The binder covers a largely helical surface of a DUF402 domain-containing protein from Butyrivibrio, where charged side chains surround a patch of small and nonpolar residues.

Target sequence: MLEVKEKNLDRREWYNDTQRDFKCMYQKDEYFEGGVGLITFTGLTEPEMVDSPKGKLCIADNGYQWLEIAPKDGNYVITSMFREGKIFQHYVDITLRNDIAENGDAKFYDLFLDVVVSEDGKTQTIDQNELEEAYNDGVITKEELELARKAAGDVLKLLDKNKDMLEQKIIEYRRILSESL

Starting minibinder, 92 residues: GENYMLLNKLKSLEDEEVEAIAEKHDPGLKDFAGSLTYFFATMSGQEYGIDPDEATEEELEERLFEYLKEEAPDVDEEDIEGFIEDIFELAR

Structure prediction before any mutation:
């Protein structure tokens, strides 16, 4: 049976302190308020490969970084993946809610849907069948199903209309956290 | 395909525009306004068996009708048909 899983910006569910460094901040500016996290991979024993439309894609290897934003009042978390200082993928979790700490660390509750922006700029929504299965199995309510669909649609509009500005902010946040002590 | 412009327009309709059309036909369709972009985007996936980028306008209309019939079972089919007609007219 599927379940709504709690996740963390520091990705403790998949990685430990020997595999990555984690820094975070609470950000509030004209366009964004919420948690911002930066993962830098340092101690992976092997690269993490995933399937993509163009074949296998490495999403984590030593020296890679993930810049994560969790809006205070949004139903998504964006993970922007950096290789050699350049974004190669945005991975967006659709969330039931984000619980943001004062220091910018966050917990979020995964609603199964994800939106992926590939390096070539193509956008894809994935795991729609898991969302519907969770609803049919009574794991989520009709209201939560509709929230997930709306949140995914809003993310798709955001990426269509504001991608360049969003990427500029993400690059800026990465620089700030990379330079912090 | 040749309906690329139509599909992009459909995926970018503002909630307020969709809600106004829903109100004209049946207020029960207003709840769908927030998920319309999701619907058109996910038809590029495998769930509906049709790639939205390759679908004809008629195929997109037929799939939206079936989707809304499932999601809004208390709305008369005539009102769903009118809603879809107006949505596509707005996007043209």
């Amino acid at each position: 049976m599927l379940e709504v899983k709690e996740k963390n910006l520091d990705r403790r569910e998949w990685y430990n302190d020997t595999q990555r460094d984690f820094k975070c901040m609470y950000q509030k500016d004209e366009y964004f308020e919420g948690g911002v996290g930066l993962i830098t991979f340092t101690g992976l024993t092997e690269p993490e490969m995933v399937d993509s439309p163009k074949g296998k894609l490495c999403i984590a290897d030593n020296g890679y970084q993930w810049l994560e934003i969790a809006p205070k009042d949004g139903n998504y978390v964006i993970t922007s993946m950096f290789r050699e200082g350049k974004i190669f993928q945005h991975y967006v979790d659709i969330t039931l809610r984000n619980d943001i700490a004062e220091n910018g660390d966050a917990k979020f509750y995964d609603l199964f849907l994800d939106v992926v922006v590939s390096e070539d700029g193509k956008t894809q929504t994935i795991d729609q069948n898991e969302l519907e299965e969770a609803y049919n199995d009574g794991v989520i309510t009709k209201e939560e199903l509709e929230l997930a669909r709306k949140a995914a649609g809003d993310v798709l509009k955001l990426l269509d209309k504001n991608k360049d500005m969003l990427e500029q902010k993400i690059i800026e946040y990465r620089r700030i956290l990379s330079e912090s002590l | 395909g040749e309906n690329y412009m139509l599909l992009n327009k459909l995926k970018s309709l503002e909630d307020e525009e969709v809600e106004a059309i829903a109100e004209k036909h049946d207020p029960g369709l207003k709840d769908f306004a927030g998920s319309l972009t999701y619907f058109f985007a996910t038809m590029s996936g495998q769930e509906y068996g049709i790639d939205p980028d390759e679908a004809t306008e008629e195929e997109l209309e037929e799939r939206l009708f079936e989707y809304l019939k499932e999601e809004a079972p208390d709305v008369d089919e005539e009102d769903i048909e009118g809603f879809i007609e107006d949505i596509f007219e707005l996007a043209r």

All structures described here, and all gains, losses and neutral effects, are computational estimates rather than measurements.

Initially, helix 3 of the binder rests Thr37 on target Gly153, Leu156 and Lys157, Tyr38 on target Leu113, Gln128 and Arg149, and Thr42 on target Thr125 and Gln128. Binder Glu14, Asp15 and Glu71 form salt bridges with the surrounding basic residues. Each variant is made from, and compared with, the best design so far, called the reference.

Introducing D15E, G34V and T37F is predicted to weaken binding. The binder can no longer be placed reliably, so its new contacts are unknown. All three edits enlarge residues facing the target helix that carries Lys150 and Lys157, which suggests crowding, although none can be blamed individually.

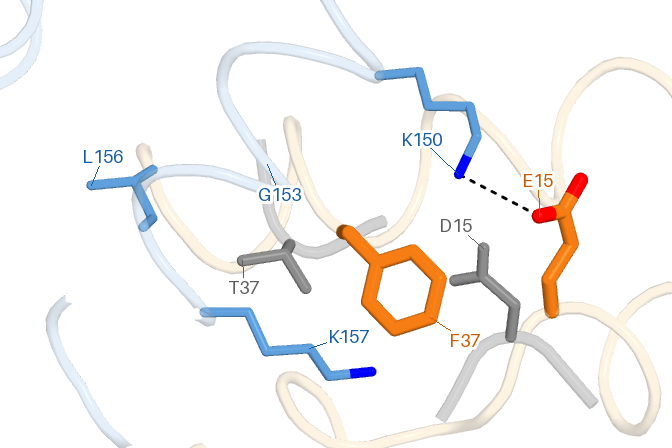
D15E and T37F beside target Lys150, Gly153, Leu156 and Lys157, with old side chains gray, new ones orange and target residues blue. Dashes in these pictures mark polar contacts in a single prediction; some don't hold up in repeat predictions, and the text doesn't count them.

With T37W, T42S and E71Y, the modelled association seems to deteriorate, and the pose is again uncertain. Tyrosine cannot reproduce the salt bridges from binder Glu71 to target Lys142 and Arg149, and tryptophan may be too bulky where Thr37 meets target Gly153.

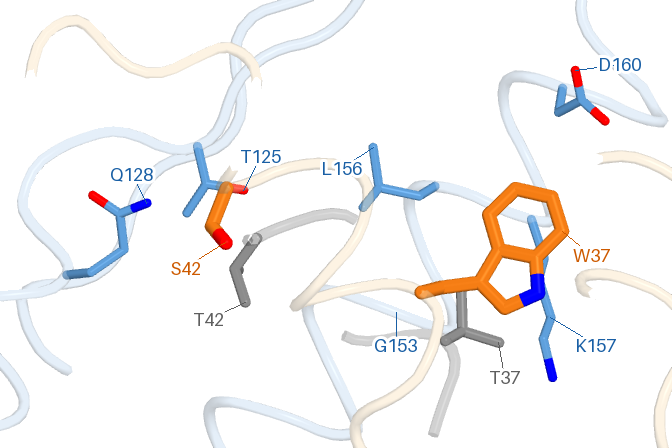
T37W and T42S near target Thr125, Gln128, Gly153 and Leu156.

For G34E alone, predicted affinity worsens. Binder Gly34 grazes target Arg149 and Lys150, so an acid might seem complementary, yet no dependable pose emerges. The backbone may approach too closely to accommodate a long side chain.

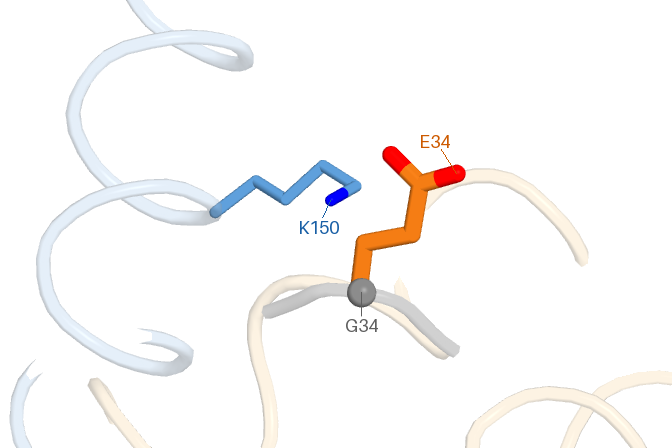
G34E beside target Lys150.

Together, Y38Q, T42Y and E47I are expected to weaken binding. Isoleucine removes the charge that binder Glu47 holds near target Glu132, but the complex becomes poorly defined. Losing the ring of binder Tyr38, or adding bulk against target Thr125 and Gln128, may outweigh any relief of repulsion.

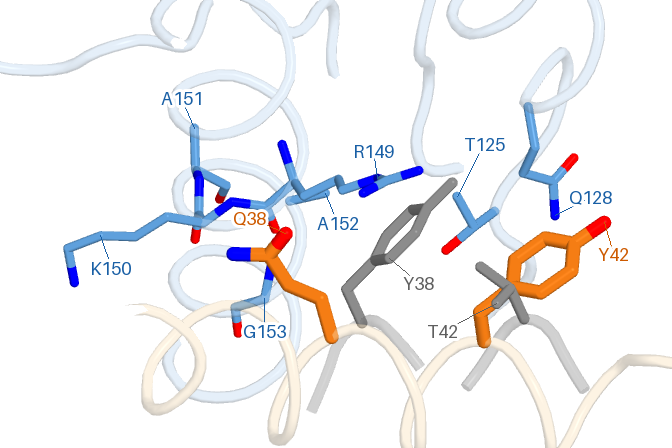
Y38Q and T42Y, laid onto the earlier pose, near target Thr125, Gln128 and Arg149.

With S12N, F32L and L60F, the computed association seems to improve greatly. Binder Ser12 only brushes target Lys161, whereas the longer Asn12 hydrogen-bonds to it. Binder Leu32 gains marginal contact with target Lys142 and Glu146, while position 60 remains off the interface.

The pose also shifts. Binder Lys11 now lies against target Lys157 and pairs with Asp160, and the backbone of binder Gly34 hydrogen-bonds to target Glu146. Binder Asp15 escapes the like charge of target Asp154, while binder Leu13 and Glu14 lose their bonds to target Lys157 and Lys161. The gain may reflect this whole rearrangement and cannot be assigned to one edit. All three pass into the new reference.

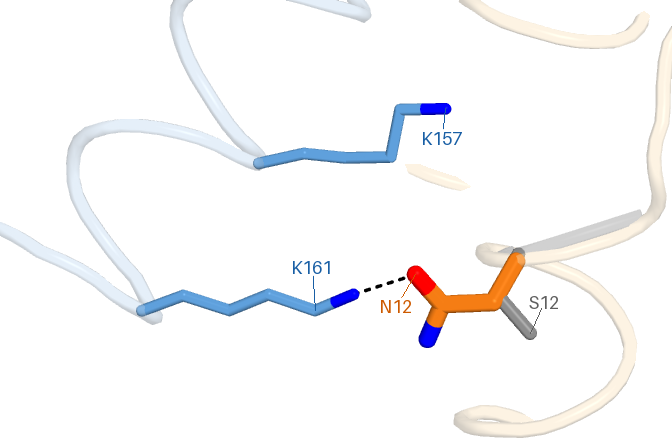
S12N near target Lys157 and Lys161, with the old binder laid onto the new pose.

After K30E, predicted affinity falls. Neither residue makes lasting contact with the target, although binder Lys11 loses its packing against target Lys157. The contacts do not explain how the charge reversal acts.

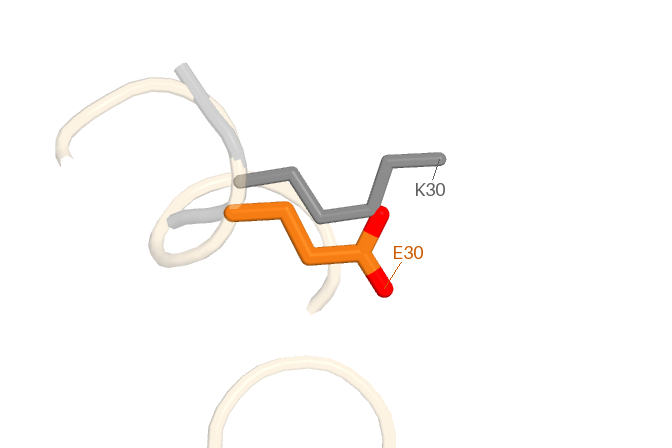
K30E, with no target residue close enough to be drawn.

Combining K11V, G34P and E47Y is predicted to weaken binding sharply. Valine forfeits the salt bridge to target Asp160. Proline, which has no backbone NH, loses the hydrogen bond to target Glu146 and instead meets Lys150, Gly153 and Asp154. Binder Tyr47 gains packing against target Gln128, Asn129 and Glu132, but the pose shifts, restoring some starting contacts while breaking polar links from binder Asn12, Asp15 and Ser35. Added packing apparently cannot replace that network.

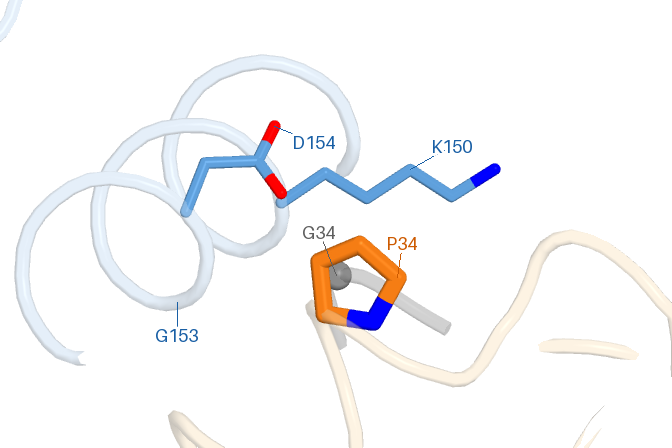
G34P near target Lys150, Gly153 and Asp154, with the old binder laid onto the new pose.

With H25Y, the modelled association seems to hold. Neither ring at this helix 2 position engages the target, and the edit is not kept. Binder Lys11 again leaves target Lys157, suggesting that this packing alone matters little.

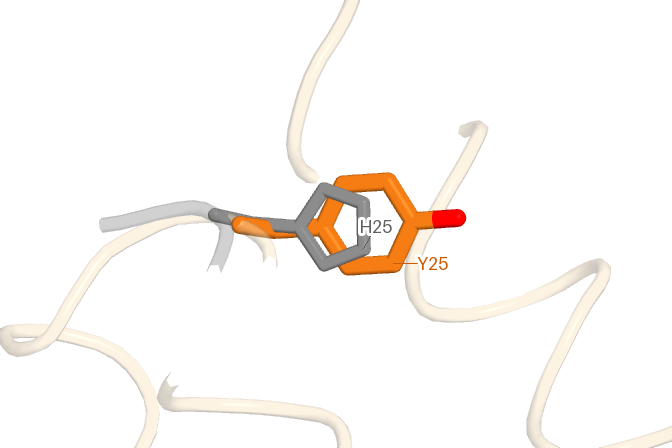
H25Y, with no target residue within drawing range.

When H25Y is joined by A33I and R63A, predicted affinity improves. Binder Ala33 only skims target Glu146, whereas Ile33 leans on target Lys150, whose long hydrocarbon stem suits a nonpolar partner. Positions 25 and 63 stay off the interface, and binder Lys11 loses both its packing and its salt bridge. Ile33 is a plausible contributor, though untested alone, and all three edits are carried forward.

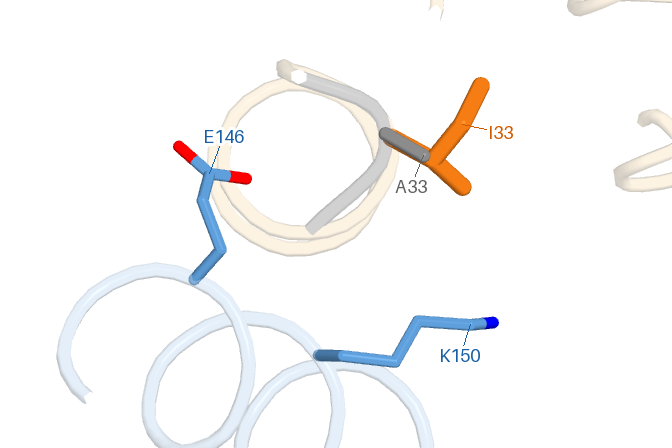
A33I beside target Glu146 and Lys150.

N8L is expected to leave binding about as it is. The faint contact of binder Asn8 with target Asp160 disappears, and binder Lys11 regains its salt bridge to that residue. Position 8 appears peripheral, and the reference is unchanged.

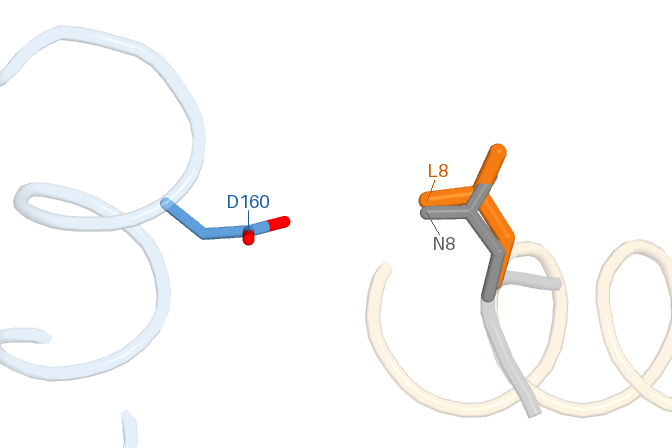
N8L near target Asp160.

With G45S, the computed association seems to improve, and this variant becomes the reference. Neither loop residue steadily touches the target. Binder Lys11 recovers its salt bridge to target Asp160, but that also happens with N8L without benefit. Serine may restrain the loop, although the contacts leave the cause open.

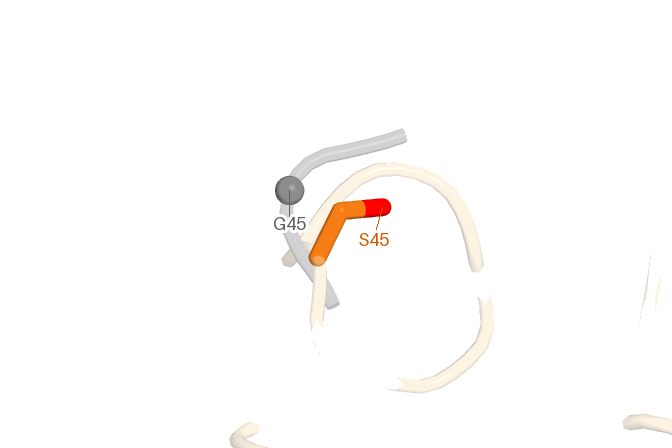
G45S, with no target residue near enough to show.

For Y38I, predicted affinity worsens markedly. In the reference, binder Tyr38 spans target Leu113, Thr125, Gln128, Arg149 and Ala152 and hydrogen-bonds to Thr125. Isoleucine reaches only target Ala152 and Leu156. The site thus seems to favor a broad ring with a polar tip, consistent with the earlier variant containing Y38Q.

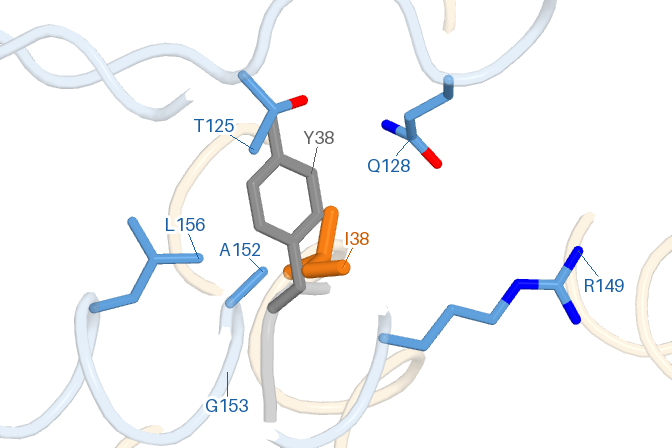
Y38I near target Thr125, Gln128, Arg149, Ala152 and Leu156, with the old binder laid onto the new pose.

Y67S in helix 4 is predicted to weaken binding. The light contact of tyrosine with target Arg149 vanishes, and a new hydrogen bond from binder Glu47 to target Thr125 does not appear to compensate. The ring may also support the binder's own fold.

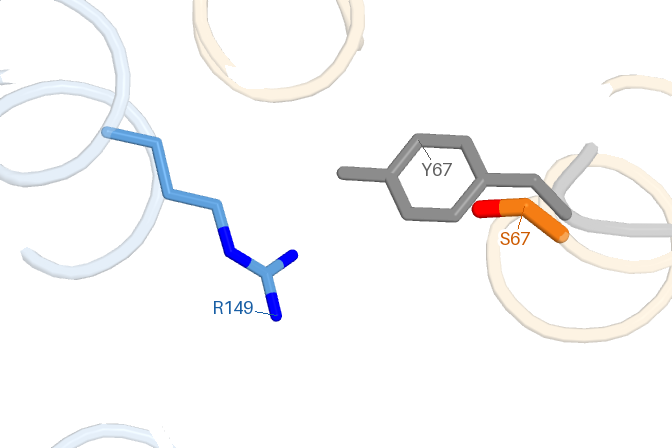
Y67S near target Arg149.

With K11R, N12Q and D15Y, the modelled association seems to deteriorate severely. Binder Arg11 and Gln12 preserve charge and amide chemistry, respectively, yet lose the bonds to target Asp160 and Lys161, suggesting that length and shape matter. Binder Tyr15 trades the salt bridge to target Lys150 for packing there and a hydrogen bond to Asp154. Binder Ile33 and Tyr38 also lose packing, so the cost may be distributed.

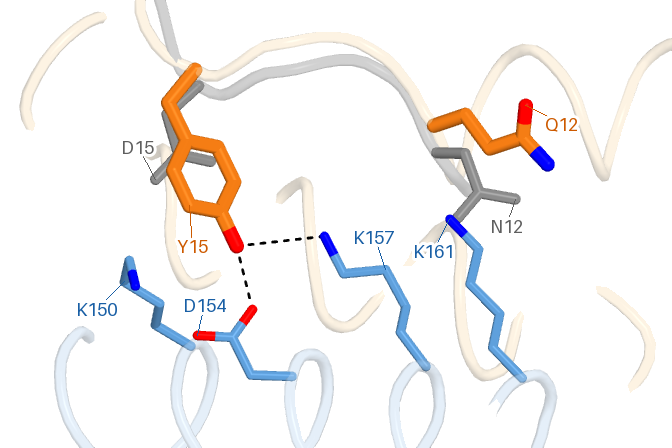
D15Y and N12Q near target Lys150, Asp154, Lys157 and Lys161.

After K11M, E70D and E71N, predicted affinity drops steeply, and no reliable pose remains. Neutral residues at binder positions 11 and 71 cannot keep the salt bridges to target Asp160, Lys142 and Arg149. This probably matters more than shortening binder Glu70, which has no stable target contact.

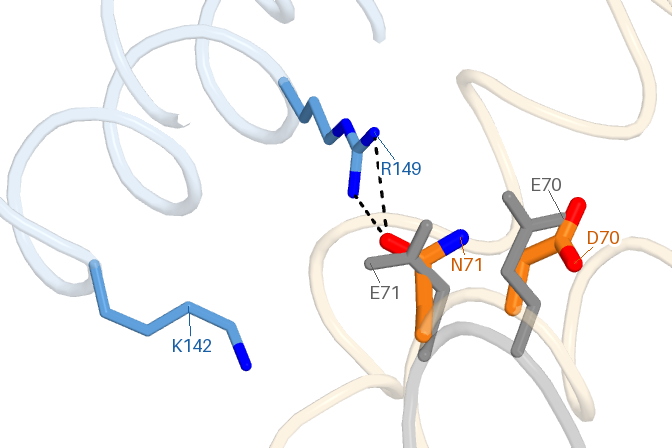
E71N and E70D near target Lys142 and Arg149.

The best design overall carries S12N, H25Y, F32L, A33I, G45S, L60F and R63A, and is predicted to bind far better than the starting design.

Final sequence: GENYMLLNKLKNLEDEEVEAIAEKYDPGLKDLIGSLTYFFATMSSQEYGIDPDEATEEEFEEALFEYLKEEAPDVDEEDIEGFIEDIFELAR

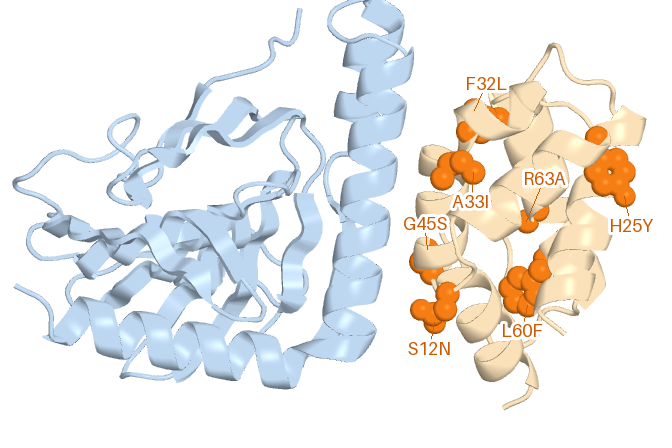
The final complex, with the target pale blue, the binder pale orange and side chains that differ from the start as orange spheres.

The predictions favor a binder that seats helix 3 closely against this target. Tyr38 supplies broad aromatic packing and a hydrogen bond, compact Thr37 and Ala41 cover target Gly153, and nonpolar Ile33 lies against target Lys150. Binder Gly34 and Ser35 hydrogen-bond through the backbone to target Glu146. Around this center, the favored design matches polar groups from binder to target: Lys11 to Asp160, Asn12 to Lys161, Asp15 to Lys150, and Glu71 to Lys142 and Arg149. Binder Ser45 and Tyr67 are also preferred despite little or no direct contact. Single edits argue against glutamate at binder positions 30 and 34, isoleucine at 38 and serine at 67. Combined edits caution, less specifically, against valine or proline at 34, large aromatics at 37, and neutralizing or lengthening the residues that make the surrounding polar pairs.